# Substitutions in a minibinder against a Bacillota deacylase

The target was a deacylase from Bacillota, possibly a single domain of it: MDIKNSPYPEGRTAFSIPVLGEKPINAVLLAGKRPGKTLVVTAGVHGNEYVGIQAVRELIREIQPLELSGRLLLVPLVNESGFYQGTHLIPADGKNLNRCFPGSTRGSTALRMAHALESALYNQADFLVDLHGGGASESMTPLAFFPVGAGAEMTRITRAAGNALTVDFLVQSYADNGLYSYANRCQIPSLLLERGGGAAWDDAQVHACKQNIYELMDHLGILSCKKTLSPPQEIQEARYEEAAEAGFWYCRKKPGEPIYKGEVLGNLLNSQGELLQQCIAAYDGVVLYLTHALGVKKGGPLIAYGKRVSNTP

The starting 65-residue minibinder, and first template, was: SEKEARIEALIAILIMEARSVARAKRRVKESKGESEKIEAELKQYHKNKIATYKEIRDMLIKAKQ

Here is the predicted structure of the unmutated complex.
């Protein structure tokens, strides 16, 4: 499937992305009358991050394709089995699909899905946005990740796009093995948008997510919309603290709160109440997201925070 | 049939992969002016896509037997 080099009908077209030995992934192309960029939008890489899934489902119905200058390629639910089972993982192999890029035709289910997404989507995208909502045990504010390790051009393009979004933070990221981050390594400009948390959703969050997609379309010249008046706060040098052992996690912070170097952000205790690990702020900054669950497994996330970047007009 | 469905799926995946190979080659060309590290990574990506294409082609040949 190569929508840039072959005629596709204007309007709305449903199709499937084949996955070797697995159920295909469903997608929808919205193609306009006028030439322009192709925006790829994915949701449900983690099946229990519902805001983006519902937002894309609503956009497929609401957008009038003939008003577009260019195309939207929409994948409303990548991880269908995870969605019905309420998990962020691929149930068949227990893997986090957003750590499986590049994929493989010889790997387990998640690796074959990553191969299919890479092969089908990367060759279509002028820009890609992957919609996430944080883990079932996480609390967060709306944010977008953009790459700082995939070359200056990708950083420049994606920073500009991120600054067009109504979100709280625009976060520099060195991630390199997820759907959006591996796309940037392949020189396909891409963002990851986080909105939700706690396996929750509501109409207000869905509307805000749809607005972010309209803001991105406007930035790309695909469809005009009302522009945001202030950009998000850019964040650098983000730290992602993880549990060294399973334990009882006592977080002292909430998303968006300021932190100060040396501040205790939380404590991880064993079942006997003994301290296993203490998360201490390495610098002044802000909290991005955190685990609000009491129980955490070895390797599980605890708290993410980063430094504010001074923005000059 | 099951055999026919498998062959049809492999053909679709092979076509998809062939286009991915062509795209990867274009990305190498479009990376001129980026760092040597980025260009090298894109060249390696392109080589990996060629290898994957050949693997899928071989699967298709075997499935037709």

Every structure here was predicted and every binding outcome inferred from those predictions, with nothing measured.

1. The first mutant changed A to M at position 9, in the binder's first helix, and was predicted to impair binding severely. A9 had made no consistent contact with the target, and with methionine there the model could not place the binder reliably. The contacts therefore did not explain the loss, and the starting design remained the template.

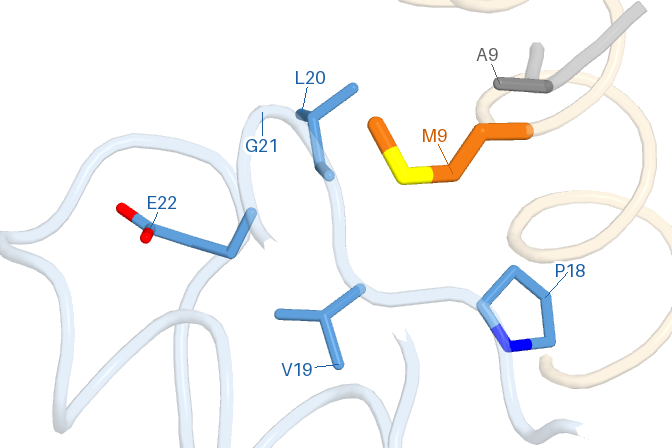
A to M at position 9, overlaid on the template's pose near target P18, V19 and L20, with the old side chain gray, the new one orange and target residues blue. The close-ups each come from a single predicted structure, whose polar contacts are dashed; only those that persist from model to model count as bonds in the text.

2. Two substitutions, I to K at position 13 and L to M at position 42, together came out far behind in the prediction. In the template, I13 of the first helix rested against target P18 and L20, while L42 of the second met target C186 and Q187. The mutant had no dependable bound arrangement. A charged lysine would plausibly suit the nonpolar proline and leucine poorly, but the effects of the two substitutions could not be separated. Neither was kept.

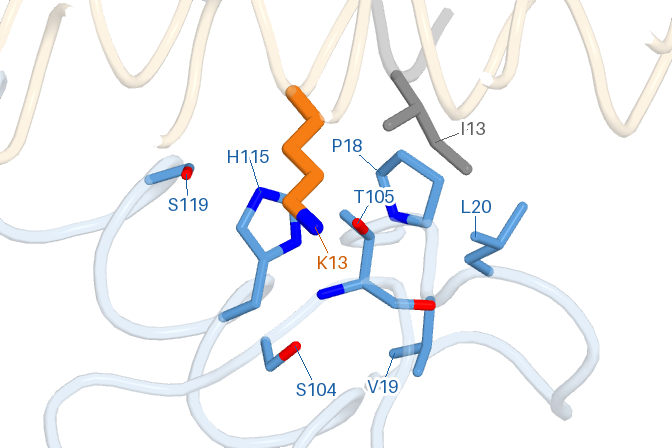
I to K at position 13, overlaid on the template's pose near target P18, L20, H115 and S119.

3. Changing E to K at position 34, in the loop between the helices, made the design much more likely to bind, by the model. E34 had only grazed target E153 and Q187, whereas K34 formed a salt bridge with E153. Reversing the charge probably turned an unfavorable pairing of two acids into an attraction. Elsewhere, binder K49 settled against target E118 and lost its hydrogen bond to S119. This mutant became the template.

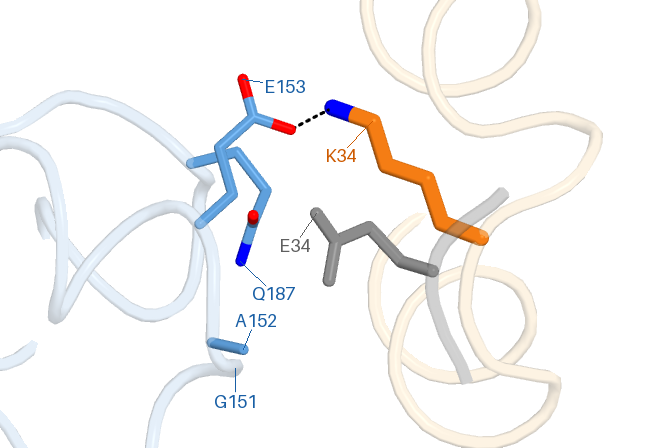
E to K at position 34, with target G151, A152, E153 and Q187.

4. The substitution of K to A at position 49, in the second helix, was strongly disfavored by the calculation. K49 had lain against target E118 and formed a salt bridge with it, and the mutant yielded no trustworthy complex. Alanine has neither the reach nor the charge of lysine, so the loss of that pairing was the likely cause. The template kept K49.

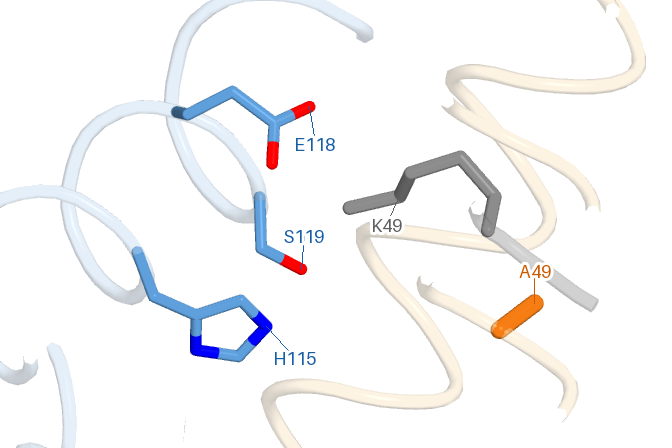
K to A at position 49, overlaid on the template's pose near target H115, E118 and S119.

5. A mutant combining A to M at position 9 with R to K at position 27 was predicted to improve binding. M9 reached target L20, adding a nonpolar contact. R27 had hydrogen-bonded to the backbone of target Y122 and touched I188, while K27 instead lay against target Q187 and hydrogen-bonded to its backbone. Binder R23 gained contact with target Y122 but lost its hydrogen bond to the N123 backbone, and binder L10 and R19 left target L20 and M1, respectively. Neither substitution could take the credit alone. M9 had fared badly in the starting design, so its effect apparently depended on the rest of the binder, which now included K27 and K34. Both substitutions entered the template.

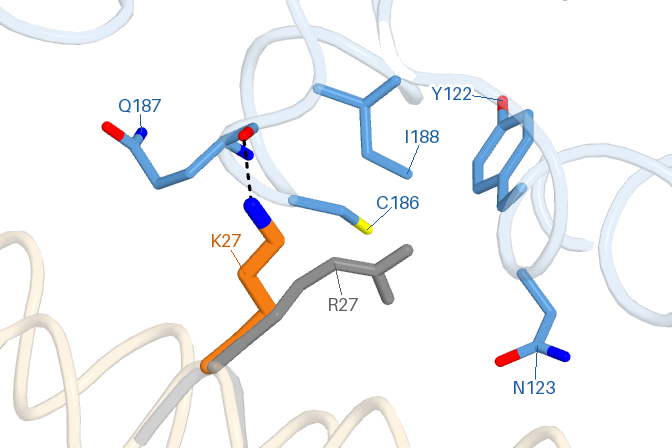
R to K at position 27, with target Y122, N123, Q187 and I188.

6. Pairing R to L at position 19 with I to Q at position 38 left predicted binding about the same. L19 touched target M1 and D2 but could not keep arginine's salt bridge to D2. Q38 stayed against target Q187, as isoleucine had, and added a hydrogen bond to it. The gain may have offset the loss, or both may have mattered little. The template was unchanged.

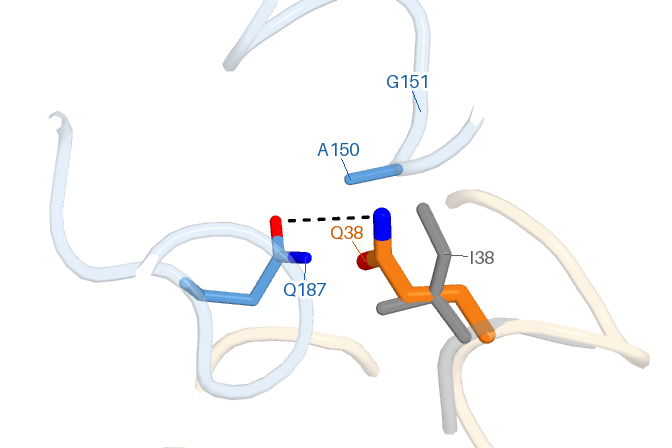
I to Q at position 38, with target A150, G151 and Q187.

7. With M to Q at position 9, the design came out behind in the prediction. Methionine had leaned on target L20, but the mutant sat differently on the target, with Q9 touching target P102 and hydrogen-bonding to its backbone. Glutamine is similar to methionine in length, so its polar amide was probably the poorer partner for leucine. M9 stayed.

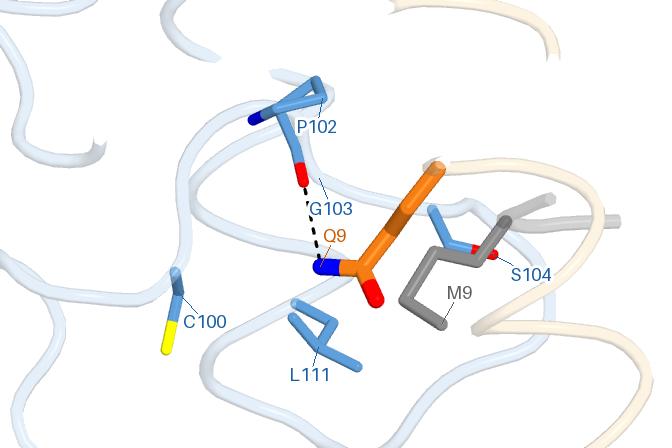
M to Q at position 9, with the template overlaid on the mutant's pose near target C100, P102 and G103.

8. Another substitution at that site, M to F at position 9, came out level with the template in the prediction. The ring preserved the contact with target L20 and extended to P18, while binder I38 picked up target G151. Either nonpolar side chain seemed able to serve here, and the extra contacts brought no clear benefit. The template retained methionine.

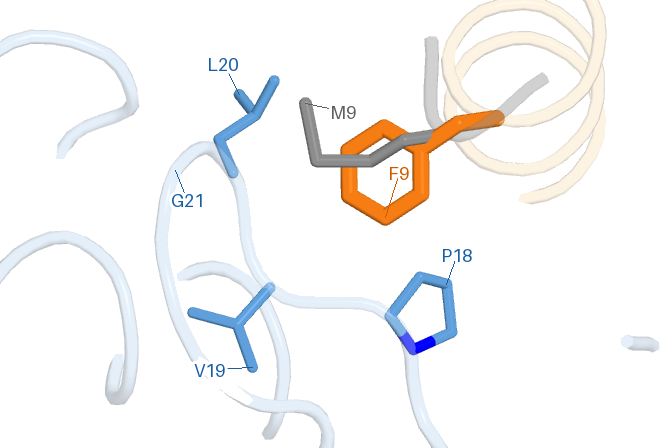
M to F at position 9, with target P18, V19, L20 and G21.

9. The mutant carrying R to H at position 19 and L to H at position 42 was far less likely to bind, by the model. H19 touched target M1 and D2 without the former salt bridge, and H42 kept target Q187 but lost C186. Binder R23 no longer nestled against target Y122, and K27 let go of Q187. New contacts from binder M9 and A12 to target P18, and from L10 to L20, evidently did not compensate. Mutant 6 had tolerated losing the same salt bridge, which cast suspicion on the polar ring at position 42, though no mutant isolated it. Both substitutions were dropped.

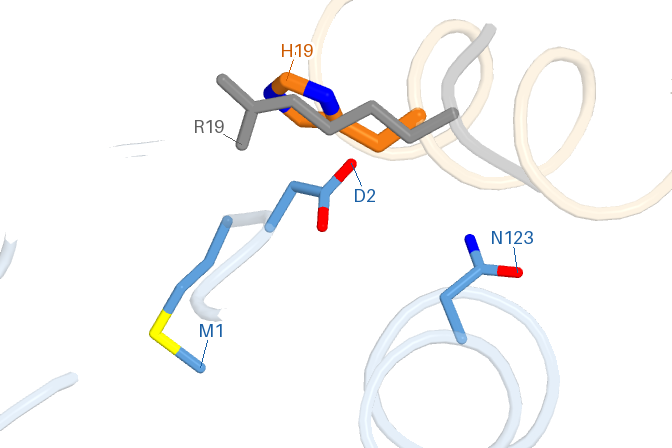
R to H at position 19, with target M1, D2 and N123.

10. Changing R to F at position 23, in the first helix, was favored by the calculation. R23 had contacted target Y122 and N123 and hydrogen-bonded to the Y122 backbone. Phenylalanine gave up that bond but kept both neighbors and also reached target I188, suggesting that the tyrosine and isoleucine were better matched by an aromatic ring than by a charged group. Binder R19 also gained contact with target M1 and a hydrogen bond to its backbone. F23 was carried into the template.

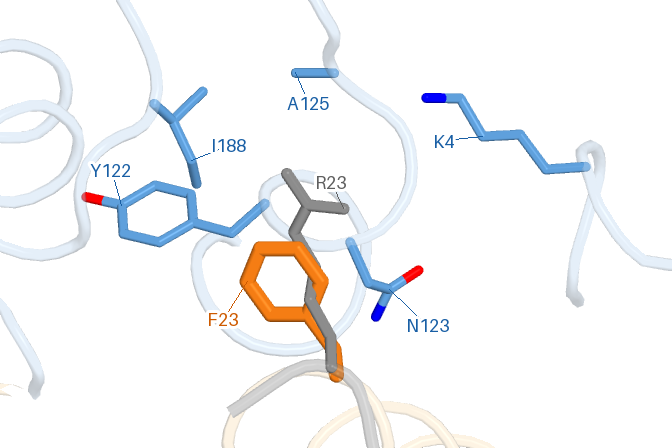
R to F at position 23, with target K4, Y122, N123 and I188.

11. The substitution of K to R at position 34 made no appreciable difference to predicted binding. Arginine formed a salt bridge with target E153, just as lysine had. Taken with mutant 3, this suggested that positive charge mattered more here than the shape of the group carrying it. K34 was retained.

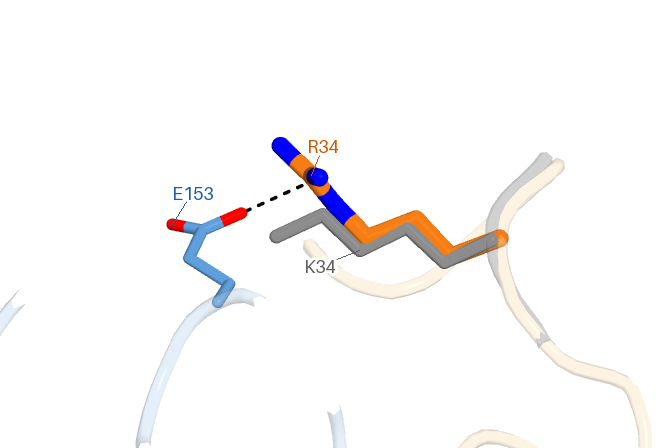
K to R at position 34, with target E153.

12. A change of Q to K at position 44, in the second helix, was predicted to impair binding greatly. Q44 had no persistent partner on the target, yet the model could not settle on a placement for the mutant. The contacts offered no explanation, and the template stood.

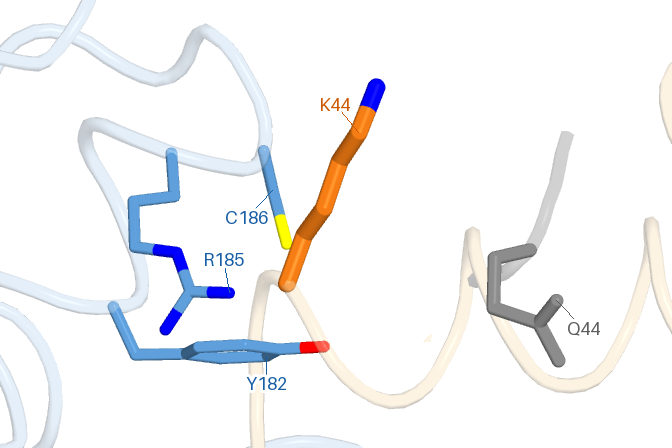
Q to K at position 44, overlaid on the template's pose near target Y182, R185 and C186.

13. With I to R at position 13, the design fell far behind in the prediction. Isoleucine had covered target P18 and L20, and no convincing complex emerged with arginine in its place. Unlike mutant 2, this one isolated position 13, supporting the inference that a long, charged side chain was ill suited to that nonpolar patch. I13 stayed.

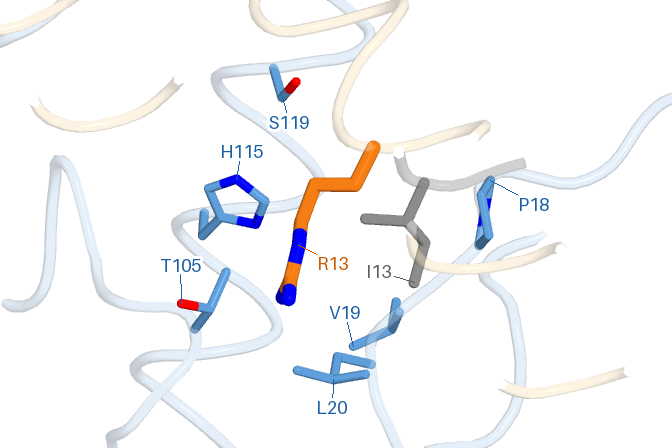
I to R at position 13, overlaid on the template's pose near target P18, L20, H115 and S119.

14. Changing I to L at position 13 was neither favored nor disfavored by the calculation. Leucine met the same target residues, P18 and L20, and binder K49 regained a hydrogen bond to target S119. Set beside lysine and arginine, this implied that nonpolar character counted for more than the exact branching of the side chain. The template was left as it was.

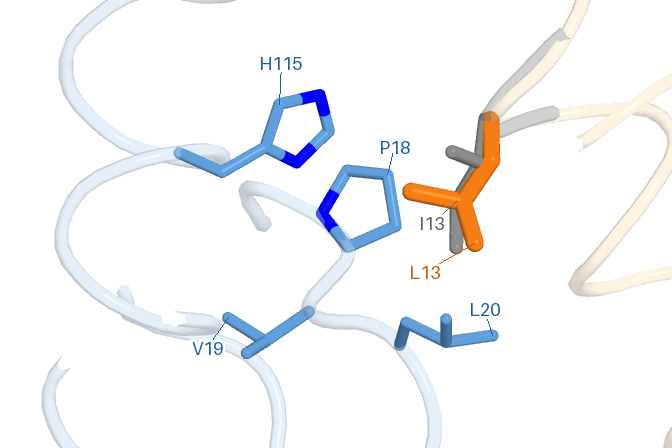
I to L at position 13, with target P18, V19, L20 and H115.

The best design overall was mutant 10, which carried M9, F23, K27 and K34. It came out far ahead of the starting design in the prediction, and its interface was modelled with confidence.

Its sequence was: SEKEARIEMLIAILIMEARSVAFAKRKVKESKGKSEKIEAELKQYHKNKIATYKEIRDMLIKAKQ

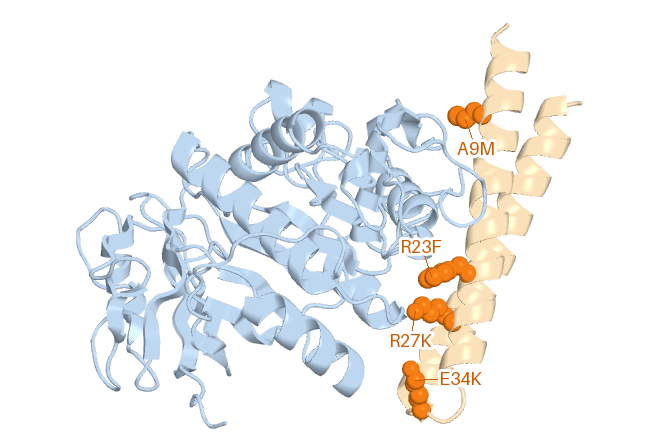
The whole final complex, with the target pale blue, the binder pale orange and the side chains that differ from the start as orange spheres.

Against this target, the predictions favored nonpolar cover for target P18 and L20, supplied by isoleucine or leucine at binder position 13 alongside M16 and M59. Methionine or phenylalanine at position 9 joined that patch, at least with K27 and K34 present. The calculation also preferred an aromatic ring at binder position 23, against target Y122, N123 and I188, while binder K27, I38, L42 and Y45 covered the neighboring surface around target C186 and Q187.

The favored charges complemented the target's: lysine or arginine at binder position 34 for target E153, and lysine at 49 for target E118. The best design also paired binder E41 with target R185 and binder E55 with target R106, and binder E17 hydrogen-bonded to target H115 and S119, though these positions were never varied. The predictions argued against a positive charge at binder position 13, glutamine at 9, glutamate at 34, lysine at 44, alanine at 49, and histidines at 19 and 42 together.